# Side-chain substitutions in a minibinder against a cofactor biosynthesis protein

The target was a bacterial dinitrogenase iron-molybdenum cofactor biosynthesis protein.

Target sequence: MSIMKVAISVTKAGNDATLEMRFGRCPYFAVYDSDTQAYEWFENSGIKAASGAGTGASQALLDRGVEVVISGQFGPKAAQILNSAKVKMLLAPADLPLAETIAKWQAGNLKEYAIQRY

Starting binder sequence: MLEEFRRAFRRVLKEKNARVIRRRIRRLKREAERRGLEASVARMFIRYLLPKGFADEYENVVYAVLEIFSQ

Folding the sequences together gives this model.
């Protein structure tokens, strides 16, 4: 019924990519489609932004219908945007291979990013 | 279905009073929840604001949307 699209912050395009620590300034995103089990990669144009990198990255993911994002870390503004947009944020260690990151997600073995209450 | 939320949001964008903006956004969130549309409406509002760069011009609307839909 609904298609699940999962974005992962990654070091490069390709199946041999590894998880990138920073959400807003990662060089690429991988988008995993759980129905087709296929990846799509795109360059994060926000990486060069003087400010608002997390905003630009969030826009790119929302425009692609992403509902889950996996990264090593989220900045507070990006986390607020993604949480408000009902996008689940999950944590994975930097440099984890892409395939292993997805396997951990499918197994339920990734922790949720903890939203700081104000 | 979503068009009525879009039209209401455009009216909120014209409002300047921060307290009024928050009340209207909260009402729209509750209505979206009742109709099972909260995620769709949240994404629509945020996608509308993002191309504007979360500019100072819409500061009160941005704060209200982010605060209320994060609840």

All structures and binding effects here were predicted by a model, and experiments might show otherwise.

## 1. Ala42Ile and Leu50Gln

The first candidate carried two substitutions in the binder's third helix, where Ala42 grazed target Ser84, Ala85 and Lys86, and Leu50 rested against target Gln59. With Ala42Ile and Leu50Gln in the binder, predicted affinity fell sharply. The complex could not be modelled with confidence. Crowding at position 42 or lost nonpolar packing at position 50 may have been responsible.

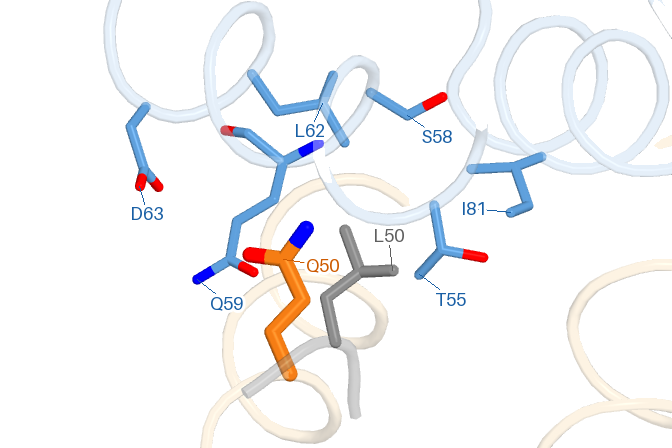
Leu50Gln overlaid on the earlier pose near target Gln59 and Leu62, with the old side chain gray, the new one orange and target residues blue. Dashes in these pictures mark polar contacts in a single prediction; some don't hold up in repeat predictions, and the text doesn't count them.

## 2. Leu50Thr

Working again from the starting design, this candidate changed only the leucine lying against target Gln59. The predicted effect of Leu50Thr was much weaker binding. No reliable binding geometry emerged. Threonine is shorter, more polar and less suited to a helix, and probably could not reproduce leucine's fit.

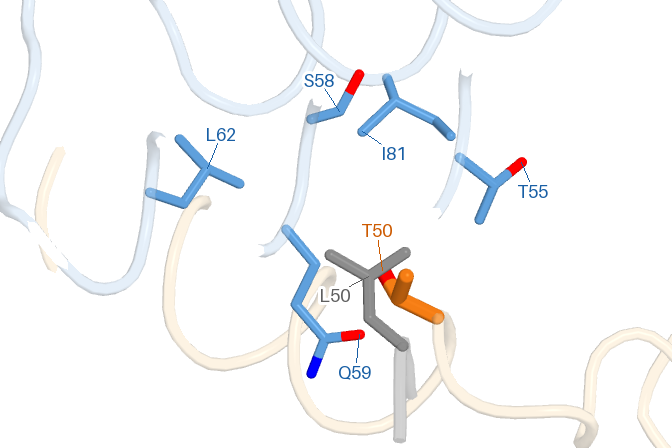
Leu50Thr beside target Thr55, Gln59 and Leu62.

## 3. Leu50Thr and Pro51Thr

The same substitution was paired with one at binder Pro51, which only brushed target Gln59. Together, Leu50Thr and Pro51Thr were predicted to render the binder far less potent at binding. Its placement was uncertain. Leu50Thr had been damaging alone, so the second threonine evidently offered no rescue, although its own effect remained unknown.

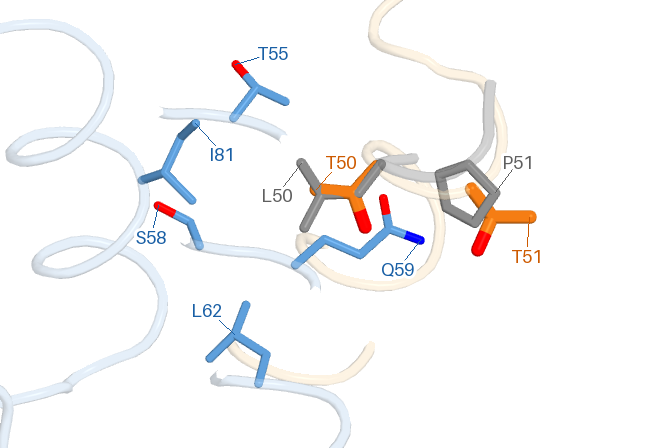
Leu50Thr and Pro51Thr near target Gln59 and Leu62.

## 4. Leu50Tyr

An aromatic side chain next replaced binder Leu50 opposite target Gln59. The Leu50Tyr variant was expected to bind much more weakly than the best design so far, still the starting one. Its contacts could not be established. Glutamine, threonine and tyrosine all add polarity and alter shape, suggesting that this site preferred an aliphatic group of leucine's size.

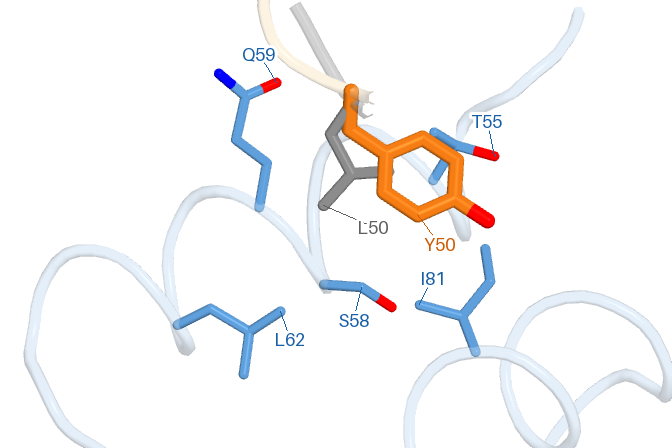
Leu50Tyr overlaid on the earlier pose, near target Gln59, Leu62 and Ile81.

## 5. Arg47Phe

Binder Arg47, in the third helix, lay against target Leu62 and formed a salt bridge with target Asp63. When Arg47Phe was introduced, computed affinity dropped steeply. No dependable complex was found. Phenylalanine could in principle pack against leucine, but it cannot pair with a carboxylate, making the lost salt bridge a plausible cause.

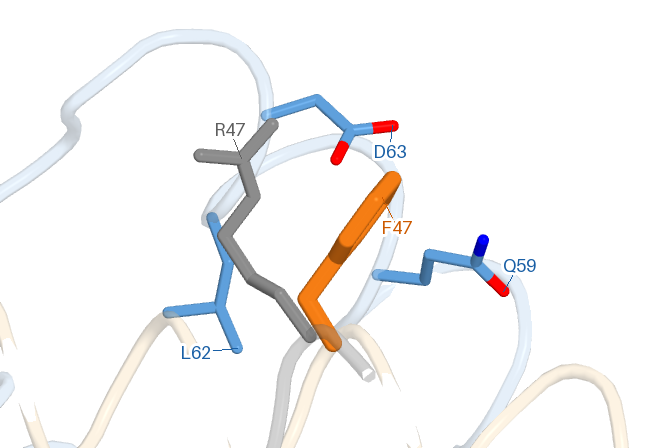
Arg47Phe with target Gln59, Leu62 and Asp63.

## 6. Ile46Val and Gln71Glu

Ile46, in the binder's third helix, packed against target Ser84 and Ala85, while the binder's terminal Gln71 skimmed target Lys86. The predicted effect of Ile46Val with Gln71Glu was weaker binding. The new interface was unresolved. Valine's missing carbon may have loosened the packing, but its effect could not be separated from that of the added charge.

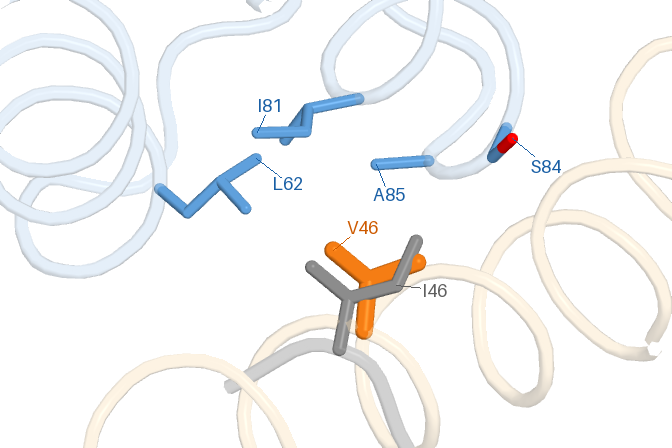
Ile46Val among target Leu62, Ile81, Ser84 and Ala85.

## 7. Arg43Glu

From the third helix, binder Arg43 made a salt bridge with target Glu67, leaned on target Ala85 and hydrogen-bonded to the target backbone at Ala85 and Lys86. Arg43Glu was predicted to render the binder far less potent at binding. No convincing arrangement remained. Glutamate cannot donate those hydrogen bonds and would probably repel target Glu67.

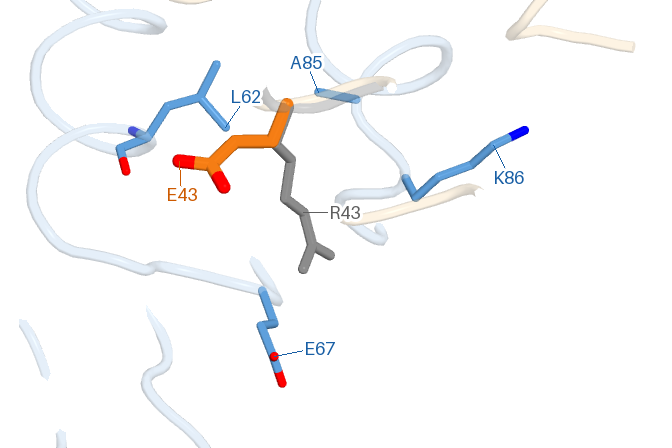
Arg43Glu overlaid on the earlier pose, near target Glu67, Ala85 and Lys86.

## 8. Pro51Ala

Alanine replaced the proline in the binder's third helix that lightly touched target Gln59. The Pro51Ala variant was expected to bind much more strongly than the starting design, and it became the best design so far.

Ala51 itself still hardly met the target. However, binder Arg47 now packed against its salt-bridge partner, target Asp63, and binder Phe54, in the following loop, gained contact with target Thr55. Proline lacks the amide hydrogen needed for helical hydrogen bonding, so its removal may have let the helix and loop settle more closely onto the target.

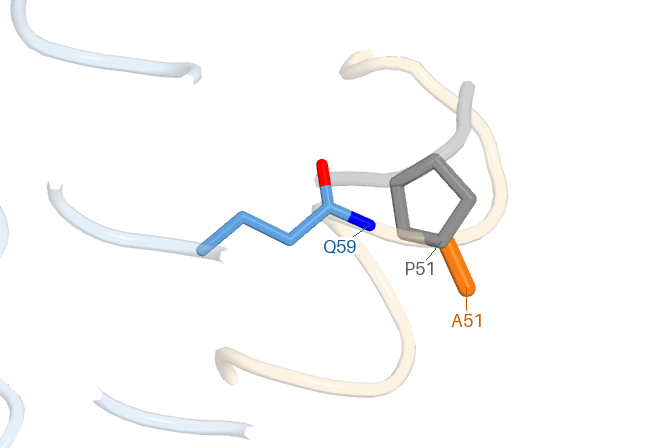
Pro51Ala beside target Gln59.

## 9. Arg43Trp

With Ala51 carried forward, tryptophan replaced the binder arginine that linked target Glu67 to the backbone of target Ala85 and Lys86. On introduction of Arg43Trp, predicted affinity fell greatly. The binder could not be placed reliably. The rigid, neutral indole offers bulk but probably could not replace arginine's charge and multiple hydrogen-bond donors.

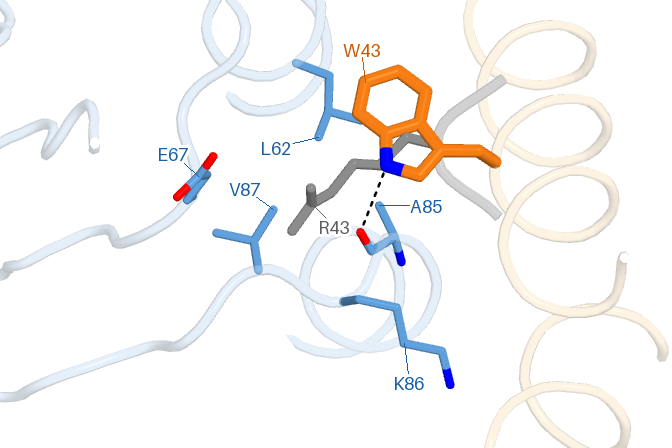
Arg43Trp near target Glu67, Ala85 and Lys86.

## 10. Arg43Met

Methionine then took the place of the same arginine, the partner of target Glu67. The computed effect of Arg43Met was much weaker binding. No trustworthy contacts could be assigned. Since methionine is also long and flexible, the result suggested that arginine's charged tip was what mattered.

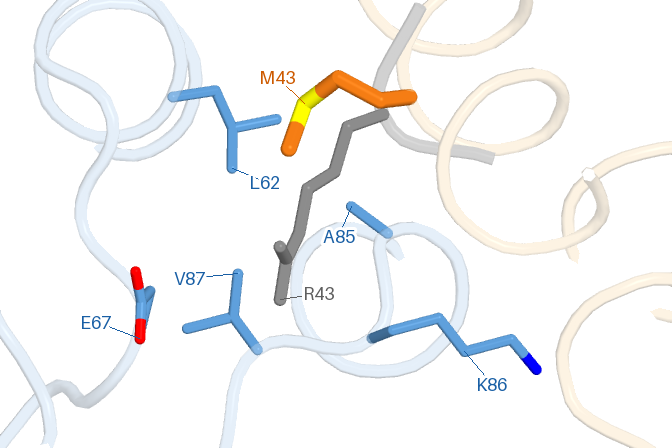
Arg43Met near target Leu62, Glu67 and Ala85.

## 11. Ala42Lys

Binder Ala42, just within reach of target Ser84, Ala85 and Lys86, was exchanged for lysine. Ala42Lys was computed to make the binder far less potent at binding. The model gave no clear docking position. A long cationic side chain may have crowded this close approach and repelled target Lys86; crowding would also fit the earlier candidate containing Ala42Ile.

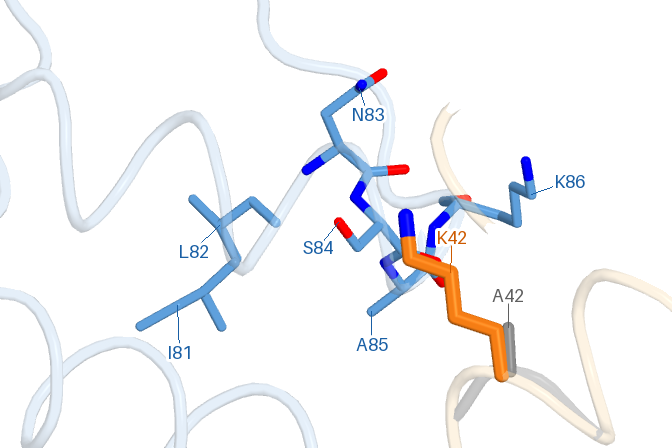
Ala42Lys overlaid on the earlier pose, near target Ser84, Ala85 and Lys86.

## 12. Ser70Gly

Ser70, at the end of the binder's fourth helix, made a backbone hydrogen bond to target Asn83. The Ser70Gly variant was predicted to bind more strongly than the best design so far, and the substitution was kept alongside Pro51Ala. Glycine retained the hydrogen bond, which needed no side chain. The contacts did not explain the gain, though extra backbone freedom may have eased the fit of the helix end.

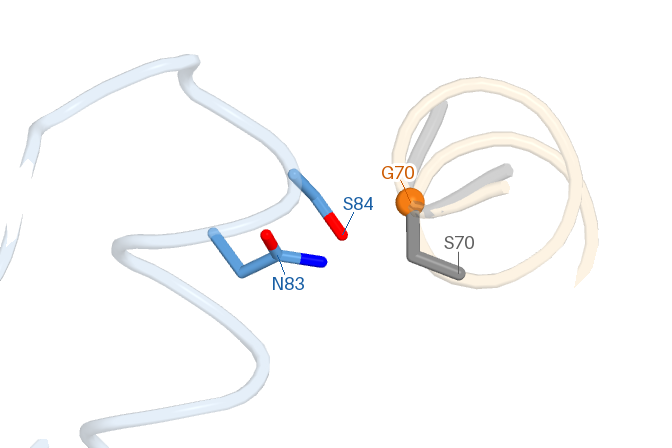
Ser70Gly with target Asn83 and Ser84.

## 13. Glu38Asp

Glu38, early in the binder's third helix, lay along target Lys86 and formed a salt bridge with it. With Glu38Asp in place, modelled affinity fell sharply. The bound geometry became uncertain. Aspartate keeps the charge but is a methylene shorter, so reach, or glutamate's greater preference for helices, probably mattered.

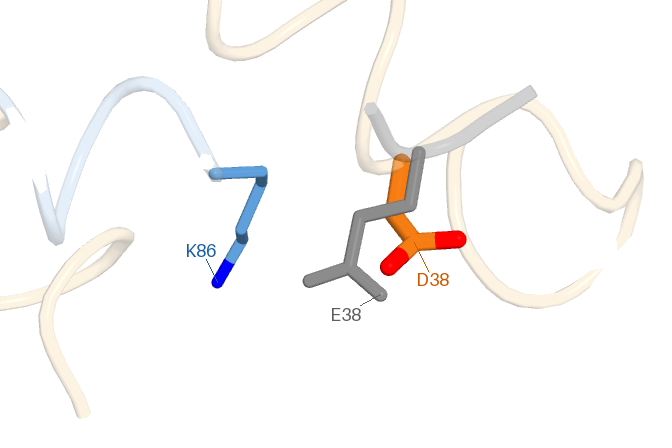
Glu38Asp beside target Lys86.

## 14. Leu66Gln

In the fourth helix, binder Leu66 nestled against target Gln80 and Ile81 and made a backbone hydrogen bond to target Ser84. The expected effect of Leu66Gln was far weaker binding. Gln66 only grazed those residues, and the hydrogen bond was gone. Binder Ala42 and Arg43 gained packing against target Lys86 and Glu67, respectively, but this apparently could not offset the loss of a well-fitted hydrophobic side chain.

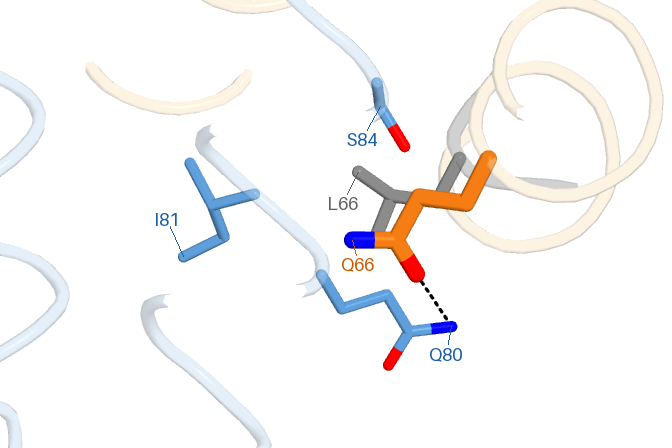
Leu66Gln with target Gln80, Ile81 and Ser84.

## 15. Arg43Glu

The charge reversal opposite target Glu67 recurred, now in a binder carrying Ala51 and Gly70. Arg43Glu again rendered the design far less potent in predicted binding. No credible complex formed in the model. The gains elsewhere had seemingly not made the arginine's salt bridge and hydrogen bonds dispensable.

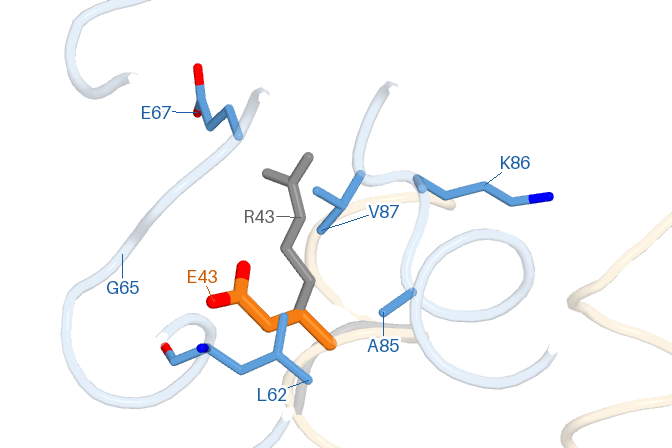
Arg43Glu overlaid on the earlier pose, near target Glu67, Lys86 and Val87.

## 16. Ala39Glu and Arg43Trp

This candidate altered binder Ala39, which sat against target Lys86, and binder Arg43, a helical turn away and paired with target Glu67. The variant with Ala39Glu and Arg43Trp was expected to bind much more weakly than the best design so far. Its interface could not be defined. Arg43Trp had been very costly alone and could account for the loss, leaving the effect of Ala39Glu open.

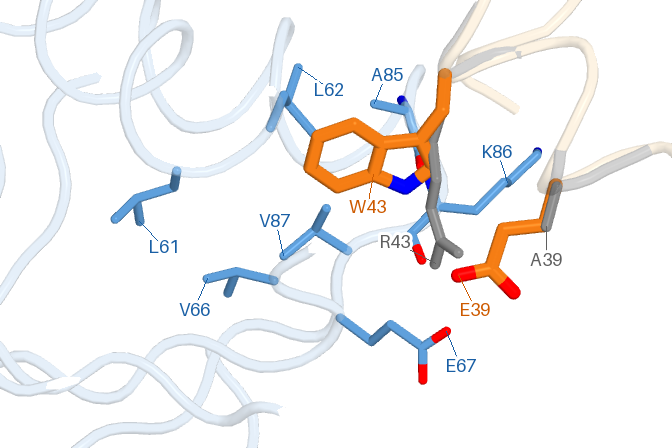
Ala39Glu and Arg43Trp overlaid on the earlier pose, near target Glu67, Ala85 and Lys86.

## 17. Gln71Tyr

The binder's C-terminal Gln71 made only glancing contact with target Lys86. When Gln71Tyr was introduced, predicted affinity dropped steeply. The binder's position was left in doubt. So slight an original contact did not explain the loss, though the ring may have been hard to accommodate.

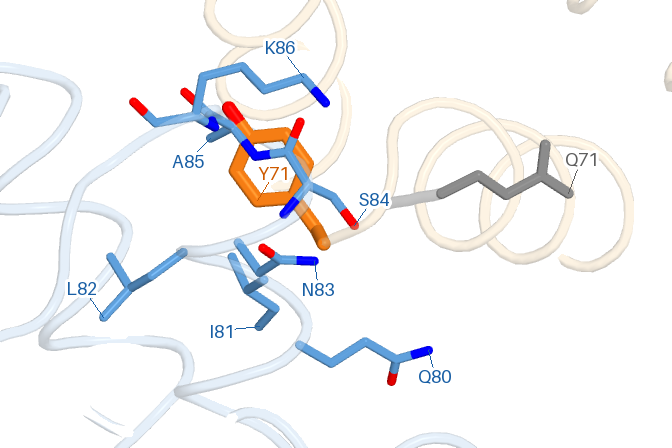
Gln71Tyr overlaid on the earlier pose, near target Asn83, Ser84 and Lys86.

## 18. Arg10Phe and Tyr63Asp

Neither Arg10, in the binder's first helix, nor Tyr63, in its fourth, had any persistent contact with the target. The predicted effect of Arg10Phe with Tyr63Asp was stronger binding, and both were retained. The new residues made no lasting contact either. An indirect effect on the binder's fold or overall charge was possible, and neither substitution could be credited alone.

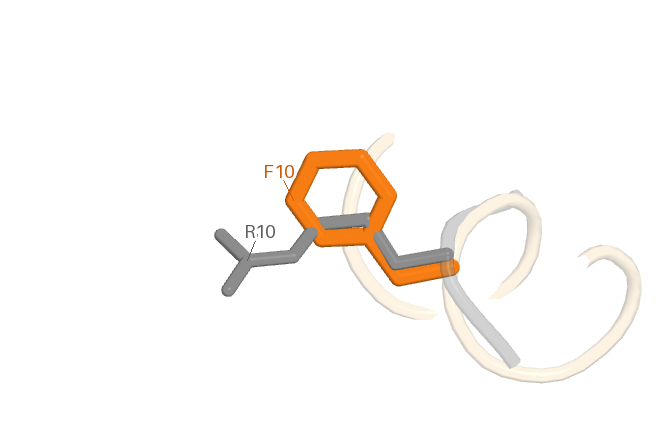
Arg10Phe, with no target residue close enough to be drawn.

## The resulting design and the target's preferences

The best design overall combined Arg10Phe, Pro51Ala, Tyr63Asp and Ser70Gly. It had a confidently modelled interface and was predicted to bind far more strongly than the starting design.

Final binder sequence: MLEEFRRAFFRVLKEKNARVIRRRIRRLKREAERRGLEASVARMFIRYLLAKGFADEYENVVDAVLEIFGQ

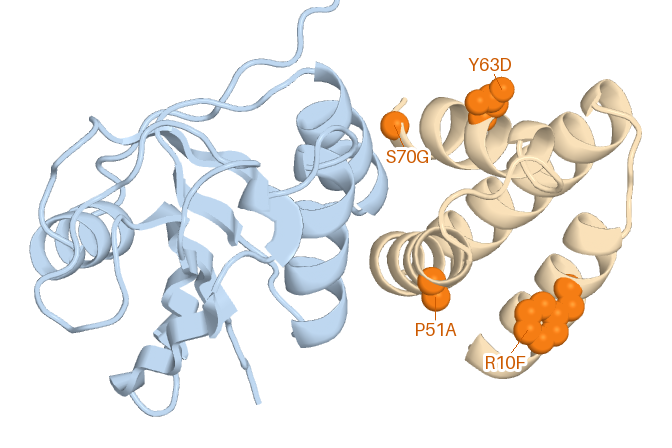
The final complex, with the target pale blue, the binder pale orange and side chains that differ from the start as orange spheres.

The predictions favored a binder whose third helix presented long, charged side chains: Glu38 for target Lys86, Arg43 for target Glu67 and the nearby backbone, and Arg47 for target Asp63. They also favored aliphatic packing, with binder Leu50 against target Gln59, binder Leu66 against target Gln80 and Ile81 and, less certainly, binder Ile46 against target Ser84 and Ala85. In the final complex, binder Phe54 met target Thr55, Lys77 and Ile81, and binder Phe69 met target Ser84, but neither phenylalanine was varied.

Predicted gains came from leaving those side chains intact while placing alanine at binder position 51, glycine at 70, and phenylalanine and aspartate together at 10 and 63. The changes to avoid, on these predictions, were removing or shortening the salt-bridging side chains, replacing the interface leucines with more polar residues, and adding bulk at binder positions 42 and 71.